# Mutating a nanobody against the molybdopterin converting factor small subunit

The target was the molybdopterin converting factor small subunit from Bacteroidota.

Target sequence: MKKILLLFFALLNFATCRGQSAYVILKDKETITDLITIYKVLPESSTTTELSEAELDLVKKASIEYIKDFNTAISEEFRKRGERKKYAKMYQIENLSNYKIQYVPYLNGKGEKEIWINGFCNDFDKDWRRELIHVFDGGNCYFTIRLNLTTGERLGIGTNGYA

Starting nanobody, numbered sequentially rather than by an antibody scheme: QVQLQESGGGLVQAGGSLRLSCAASRSGLIIIAINWYRQPPGMQRELVATIIAGIKPFYADSVKGRFTISRDRARNTVYLQMNSLKPEDTGVYYCNALFFGQRTLKFYDYWGQGTQVTVSS

A model of the two together, with the target as the first chain:
Amino acid sequence: MKKILLLFFALLNFATCRGQSAYVILKDKETITDLITIYKVLPESSTTTELSEAELDLVKKASIEYIKDFNTAISEEFRKRGERKKYAKMYQIENLSNYKIQYVPYLNGKGEKEIWINGFCNDFDKDWRRELIHVFDGGNCYFTIRLNLTTGERLGIGTNGYA
Amino acid sequence: QVQLQESGGGLVQAGGSLRLSCAASRSGLIIIAINWYRQPPGMQRELVATIIAGIKPFYADSVKGRFTISRDRARNTVYLQMNSLKPEDTGVYYCNALFFGQRTLKFYDYWGQGTQVTVSS
């Protein structure tokens, strides 16, 4: 009885630990400035802010739902057009545990809190916990998500293109 | 909004060459695929060539080896190089693009106005 209960508890804990991605929150002014000026992915009006643990939990949940809807839309379109299912997978975001994630919170011009989410499977041996990983190719090894945490609005999701 | 503009059509002698261009304007949409179709006089529109990111270009059997599709990503332009042209290649050539809306999660098909290609014998 005790052995079976301990094994069940251990299996439950093991399952809950396996699905998490390594992540960092990048919130410094240099990061925001680079995203505005060099990479041109954030609005000019963007400014720095903090991200609480509770806000990060909401972001993670919203991201999972957005990814689910994104992958579904791609699968439906490829099925509708008679294209093989494997081509759909080149654009889809699957197995989040294979990605490292950079969360970048910021305020928009209205003072609403938004987040830019940068996922990647290859960091090119850079210190990704301190510097942005930004690549224009590489397909679904790279994805981005933007969310408005204040309004709940979905601002965009996608993977990179292929060379 | 998305705008597709074809150019490069005209009159050419059999055995000659033409290069068609399809320029797309950006509007926050991701290009999934670009296709060239043609409509011969009195016939239905038919697929000629397809370019999908990350996949080898695809050609109709009737043009394979003579036509080449290519993409200039910097200019958002797709080209159709047409060599060894034959009278049966005569028709209106259309650019078609499939876009994905990152916010809407919807796919959109856009068509150009077409460009006439006439191959005389």

All structures and shifts in binding were computed, and none was checked by experiment.

## Ile52Phe and Phe58Trp

Owing to Ile52Phe and Phe58Trp in CDR2, the complex was predicted to strengthen. Ile52 had only grazed the target's Glu83 and Tyr91, whereas Phe52 lay against target Arg84. Trp58 brushed that arginine too, where Phe58 had made no lasting contact. Aromatic rings pair well with arginine, which may explain the gain. This mutant became the running best.

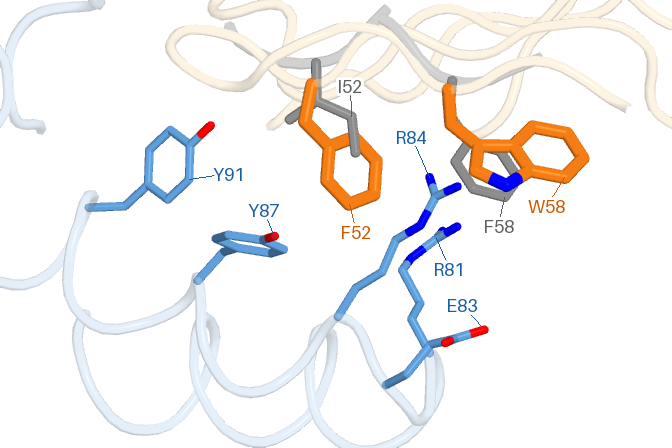
Ile52Phe and Phe58Trp, with old side chains in gray, new ones in orange, and target residues including Glu83, Arg84 and Tyr91 in blue. Here and below, any dashes link polar atoms that lie close in one sampled model; the description keeps to bonds found in a majority of the models.

## Gln102Met and Phe107Ile

The Gln102Met and Phe107Ile changes in CDR3 seemed to hurt predicted binding badly. Gln102 had hydrogen-bonded to the backbone of target Ile157, and Phe107 had rested on the target's helical Ile74 and Glu77. Methionine lacks the amide and isoleucine the broad ring. Either loss could have mattered, but the mutant could not be placed reliably on the target.

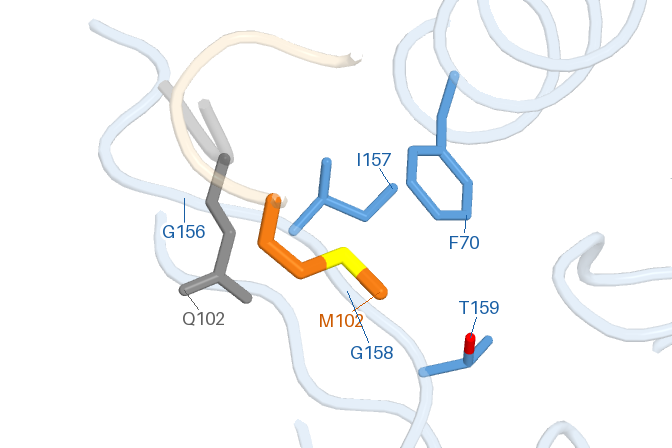
Gln102Met beside target Phe70, Gly156 and Ile157.

## Phe107Leu and Asp109Glu

Consider Phe107Leu with Asp109Glu, both in CDR3. They hurt predicted binding and left the binding geometry uncertain. Leucine offered target Ile74 and Glu77 less surface than the ring had. Asp109 had formed a salt bridge with target Arg81 while close to target Glu77, so a longer acid may have shifted the balance between attraction and repulsion.

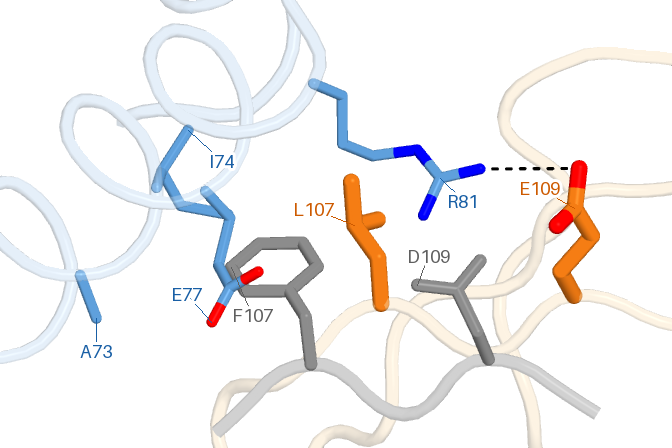
Phe107Leu and Asp109Glu near target Ile74, Glu77 and Arg81.

## Leu98Thr and Phe107Val

Against the target, the form with Leu98Thr and Phe107Val was predicted to perform far worse than the running best. CDR3's Leu98 had leaned on target Arg81, along the helix from where Phe107 sat. Shrinking both side chains probably removed nonpolar cover from that helix, though no trustworthy complex emerged to show it.

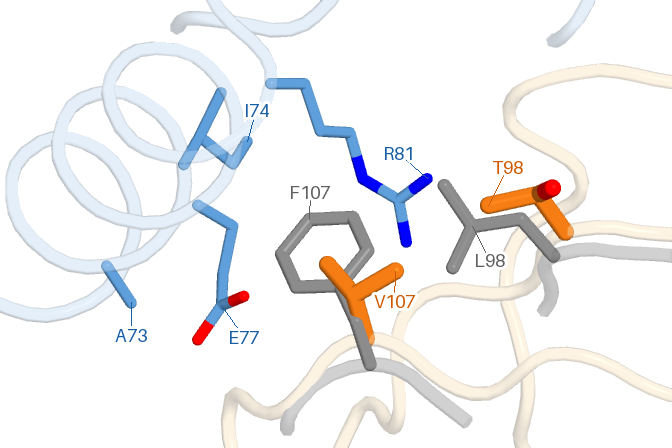
Leu98Thr and Phe107Val with target Ala73, Ile74, Glu77 and Arg81.

## Phe100Asp and Phe107Val

Modelled binding by the Phe100Asp and Phe107Val mutant trailed far behind that of the running best, and its position on the target was unresolved. Phe100 in CDR3 had met target Phe70. Aspartate would bring a charge to that hydrophobic patch, a likely cost on top of losing the Phe107 ring.

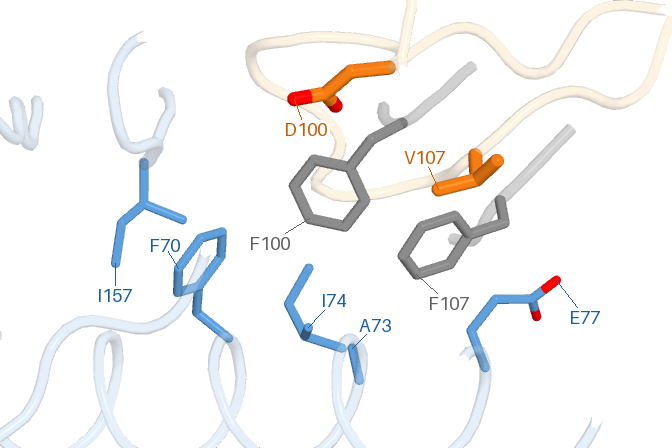
Phe100Asp and Phe107Val, laid onto the earlier design's pose, near target Phe70, Ile74 and Glu77.

## Ile55Val and Phe107Tyr

For the binder, Ile55Val and Phe107Tyr meant much weaker predicted binding. Ile55 in CDR2 had contacted target Tyr87 and Met90, and valine shortened it by a carbon. Tyrosine kept the ring at 107 but added a hydroxyl, perhaps unwelcome beside target Ile74 and Glu77. Without a dependable structure, the size of the loss went unexplained.

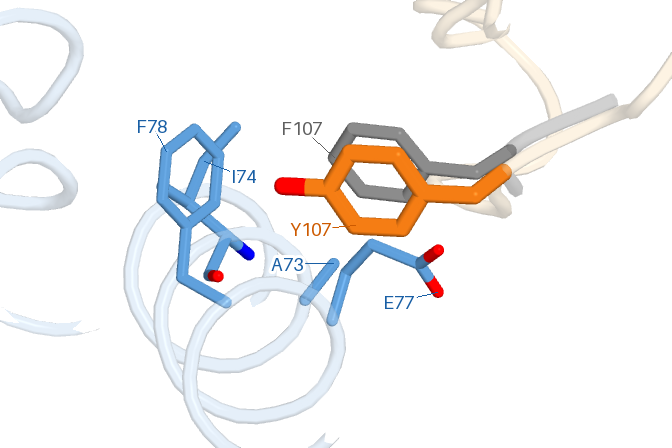
Phe107Tyr, superimposed on the earlier design's pose, beside target Ile74, Glu77 and Phe78.

## Leu98Ile and Arg103Trp

With Leu98Ile and Arg103Trp, the modelled complex weakened sharply and had no well-defined arrangement. Arg103 in CDR3 had paired with target Glu153 and lain along target Leu155. Tryptophan cannot make that salt bridge, a plausible source of the loss, although moving the side-chain branch at 98 might also have disturbed contact with target Arg81.

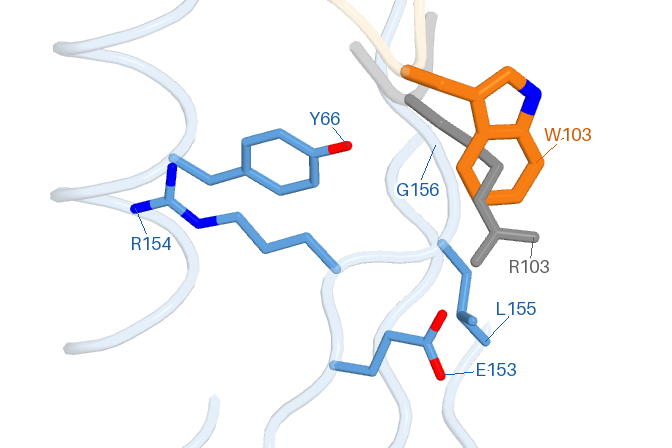
Arg103Trp near target Tyr66, Glu153 and Leu155.

## Leu105Tyr and Asp109Gly

The Leu105Tyr and Asp109Gly changes appeared to do great harm to predicted binding. Leu105 in CDR3 had nestled among target Tyr66, Asp69 and Phe70, where tyrosine may have been too bulky. Glycine removed the charge that paired with target Arg81 and could have loosened the loop. The new contacts could not be established.

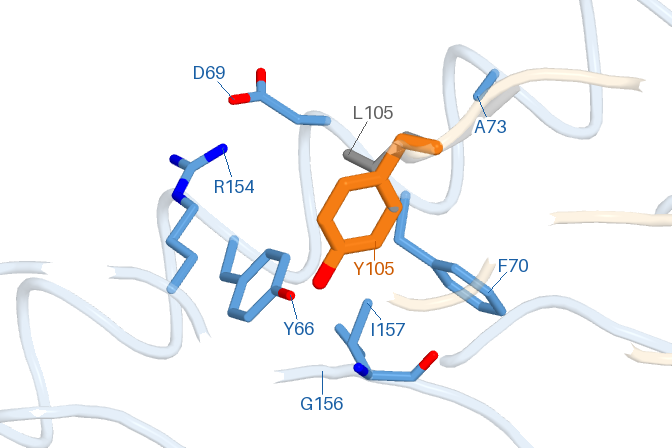
Leu105Tyr, placed on the earlier design's pose, among target Tyr66, Asp69 and Phe70.

## Ile31Pro and Lys56Val

Take Ile31Pro in CDR1 and Lys56Val in CDR2. They helped predicted binding. Position 31 had no persistent contact before or after, but Val56, unlike the lysine, settled on target Tyr87 and Met90, a surface suited to a nonpolar side chain.

Ile55 gave up that patch, and Gln102 lost a hydrogen bond to target Ile157. In exchange, the Ile32 backbone bonded to target Tyr91, while Leu47 and Ala53 reached target Arg84 and Tyr162, respectively. The gain may have come from this wider resettling. Both mutations were carried forward.

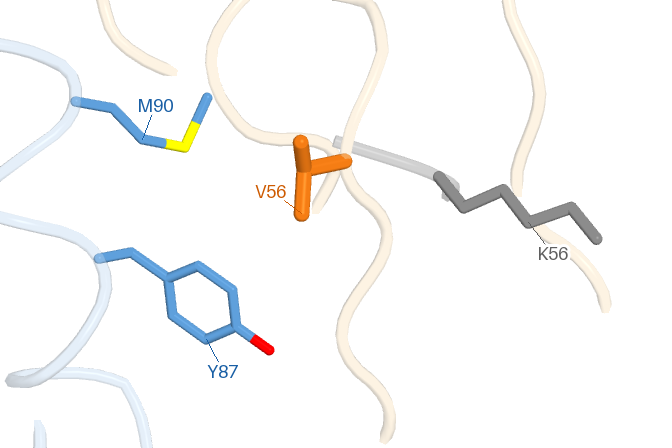
Lys56Val beside target Tyr87 and Met90.

## Ala53Val and Phe107Lys

The form carrying Ala53Val and Phe107Lys performed far worse against the target than the running best in the predictions, with no credible placement. Ala53 in CDR2 had fitted against target Tyr91 and Tyr162, where valine may have been crowded. Lysine at 107 might have complemented target Glu77, but was presumably a poor substitute for a ring over target Ala73 and Ile74.

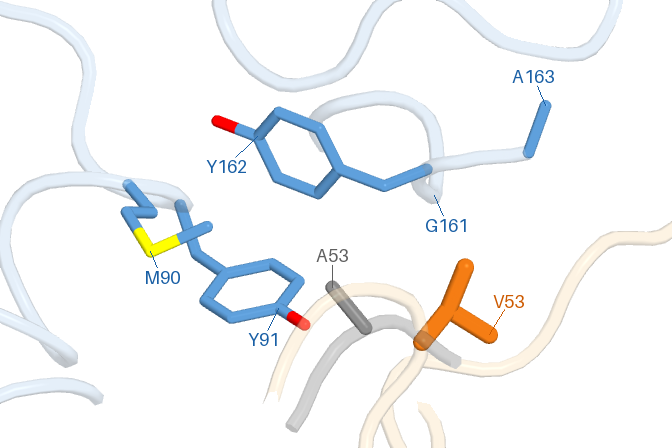
Ala53Val near target Met90, Tyr91 and Tyr162.

## Ile32Val and Ala53Ser

Computed binding by the Ile32Val and Ala53Ser mutant resembled that of the running best. Val32 in CDR1 preserved the packing against target Phe78 and Tyr91 and the backbone hydrogen bond to the latter. Ser53 traded packing on that tyrosine for an extra hydrogen bond to it, apparently an even exchange. Neither mutation was kept.

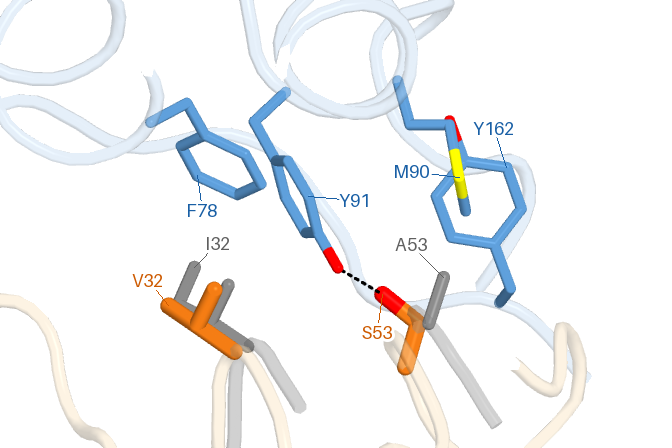
Ile32Val and Ala53Ser with target Phe78, Tyr91 and Tyr162.

## Ile55Pro and Leu98Trp

Owing to Ile55Pro and Leu98Trp, the predicted complex weakened. Trp98 spread beyond target Arg81 onto Glu77 and Phe78, but Pro55 lost isoleucine's contact with target Tyr162. Ala53 exchanged packing on that tyrosine for a backbone hydrogen bond, and Val56 left target Met90. Proline may have distorted CDR2, or the bulky indole may have shifted the binder.

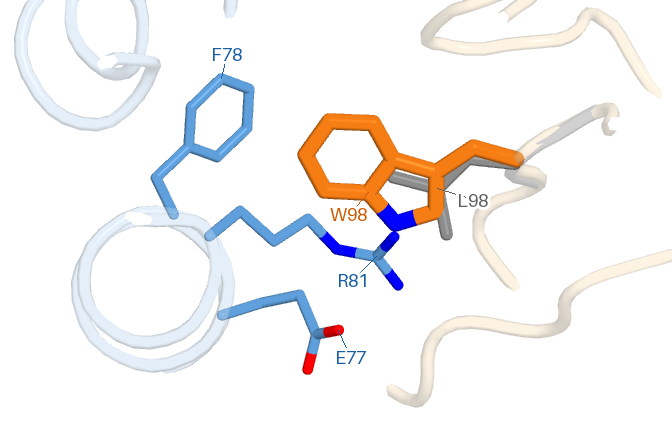
Leu98Trp against target Glu77, Phe78 and Arg81.

## Phe52Leu and Ile55Val

The Phe52Leu and Ile55Val changes seemed to hurt modelled binding. Phe52 had by then spanned target Phe78, Arg84, Tyr87, Met90 and Tyr91, and leucine fell short of the last two. Val55 moved from target Tyr162 to Tyr87 and Met90. Ile32 lost its bond to target Tyr91, and Asn35 and Leu47 released target Arg84, suggesting that the smaller side chains seated the binder less well.

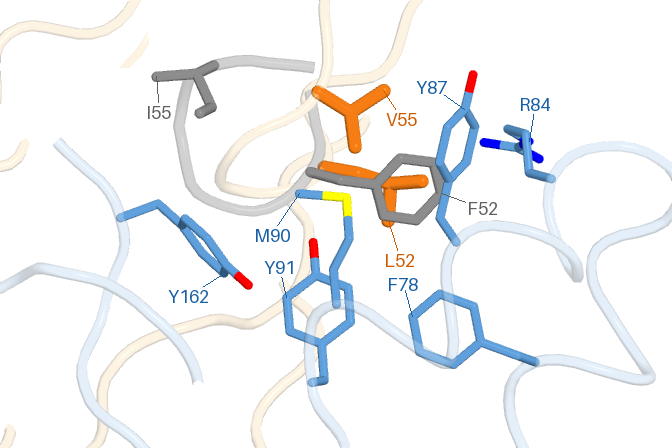
Phe52Leu and Ile55Val among target Phe78, Arg84, Tyr87, Met90, Tyr91 and Tyr162.

## Ile55Asp and Gln102Ser

Now consider Ile55Asp and Gln102Ser. They improved predicted binding and were carried forward, though the contacts did not explain why. Asp55 let go of target Tyr162. Ser102 kept the backbone hydrogen bond to target Tyr66 and the contact with target Gly156, but lost glutamine's hold on target Ile157. Asn35 and Leu47 also disengaged from target Arg84.

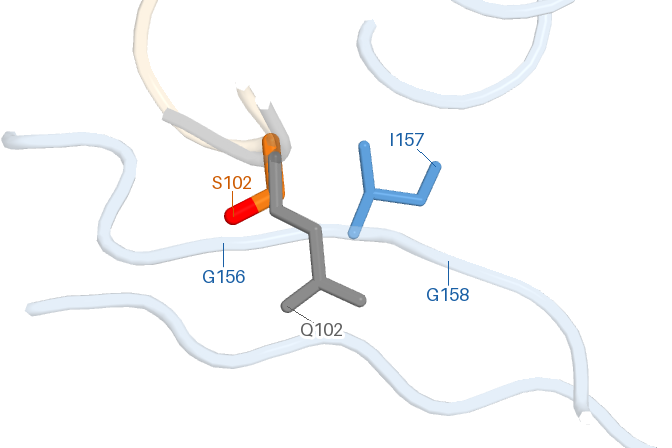
Gln102Ser beside target Gly156, Ile157 and Gly158.

## Ala53Phe and Ser102Asp

Ala53Phe and Ser102Asp made the nanobody a poorer binder in the predictions. Phe53 retained alanine's partners, target Tyr91 and Tyr162, and found no new ones. Asp102 kept the backbone bond to target Tyr66 but shifted from target Gly156 to Ile157, while the binder's Tyr37 lost a hydrogen bond to target Arg81. Bulk at 53 or a charge against isoleucine could have been responsible.

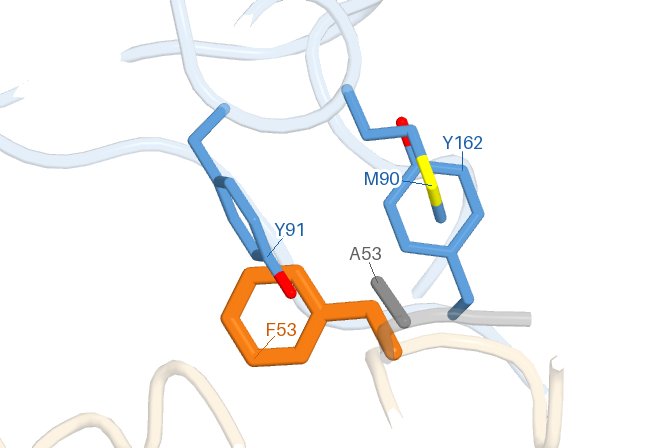
Ala53Phe with target Met90, Tyr91 and Tyr162.

## Phe100Val and Arg103Tyr

Against the target, the Phe100Val and Arg103Tyr form was computed to fare much worse than the running best, and no reliable complex was found. Valine probably could not replace the ring against target Phe70. Tyrosine lacked the charge for target Glu153 and may also have forfeited arginine's hydrogen bond to the backbone of target Leu155.

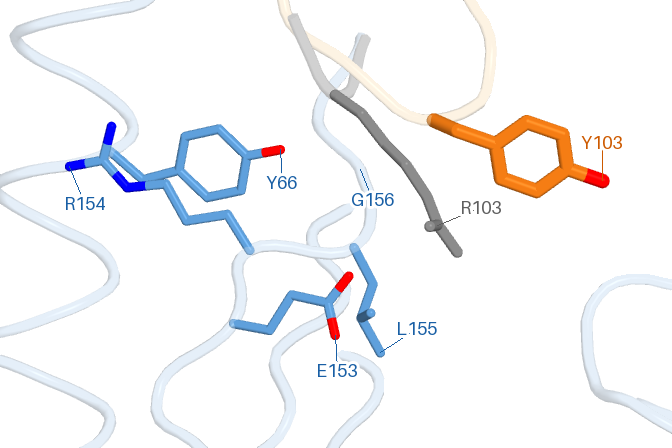
Arg103Tyr, overlaid on the earlier design's pose, near target Tyr66, Glu153 and Leu155.

## Ala33Met and Gly54Ser

Predicted binding by the Ala33Met and Gly54Ser mutant surpassed that of the running best. Ala33 in CDR1 had made no consistent contact, but methionine's long nonpolar chain reached target Phe78. In CDR2, Gly54 had only skimmed target Tyr162, whereas Ser54 bonded backbone to backbone with target Gly161.

Ile30 also met target Tyr162, and Asn35 and Leu47 regained target Arg84. Together these gains apparently outweighed the departure of Tyr37, Leu98 and Asp109 from target Arg81, salt bridge included. Both mutations were kept.

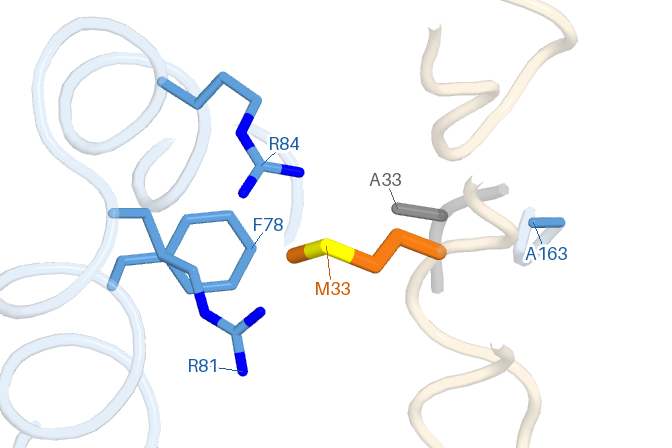
Ala33Met near target Phe78, Arg81 and Arg84.

## Asn35His and Phe52Leu

For the binder, Asn35His and Phe52Leu meant far weaker computed binding. Asn35 in CDR1 had hydrogen-bonded to target Arg84, while histidine merely brushed target Arg81. Leu52 held target Tyr87 but lost Phe78 and Arg84. Leu47 and Trp58 also left that arginine, and Trp58 left the tyrosine. Leu98 and Asp109 recovered target Arg81, seemingly too little to compensate.

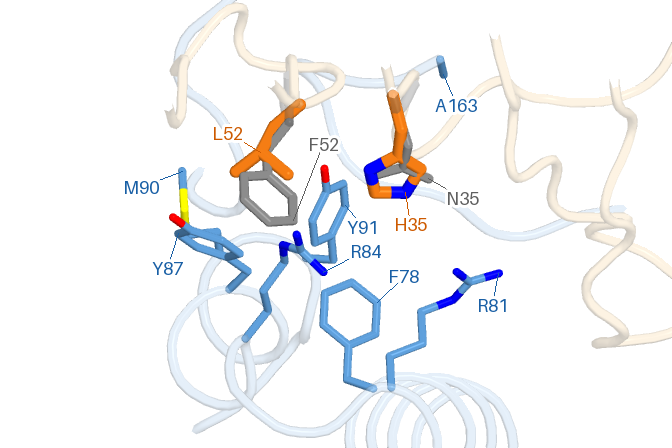
Asn35His and Phe52Leu among target Phe78, Arg81, Arg84 and Tyr87.

## The overall best and what the predictions favored

The best design arose with Ala33Met and Gly54Ser, and also carried Ile31Pro, Ile52Phe, Ile55Asp, Lys56Val, Phe58Trp and Gln102Ser. It was predicted to bind far better than the start, with a confidently modelled interface.

Final sequence: QVQLQESGGGLVQAGGSLRLSCAASRSGLIPIMINWYRQPPGMQRELVATIFASDVPWYADSVKGRFTISRDRARNTVYLQMNSLKPEDTGVYYCNALFFGSRTLKFYDYWGQGTQVTVSS

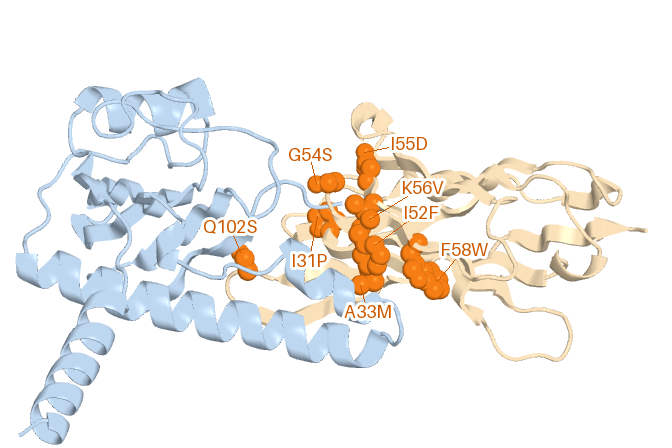
The whole final complex, with the target in pale blue, the binder in pale orange and side chains that differ from the start as orange spheres.

Because mutations came in pairs, preferences at single positions remained inferences. In CDR3, the predictions favored hydrophobic side chains along the target's helical surface from Tyr66 to Glu77, with leucines at 98 and 105 and phenylalanines at 100 and 107. They also favored arginine at 103, opposite target Glu153. Every mutant replacing one of these lost ground, even with leucine or tyrosine at 107. A small, neutral serine suited 102, where the backbone bonded to target Tyr66.

In CDR1 and CDR2, the predictions favored nonpolar cover for target Phe78, Tyr87, Met90 and Tyr91, supplied by Ile32, Met33, Phe52 and Val56. Target Arg84 was best surrounded by the rings of Phe52 and Trp58, framework Leu47, and hydrogen bonds from Asn35 and Thr50. Alanine or serine fitted 53, and the backbones of Pro31 and Ser54 engaged the end of the target chain.

The changes to avoid, by these predictions, were losing the rings at 52, 100 or 107, putting charge on the hydrophobic contacts, removing the charge at 103, enlarging 53, and giving up the cluster around target Arg84 for contacts with target Arg81.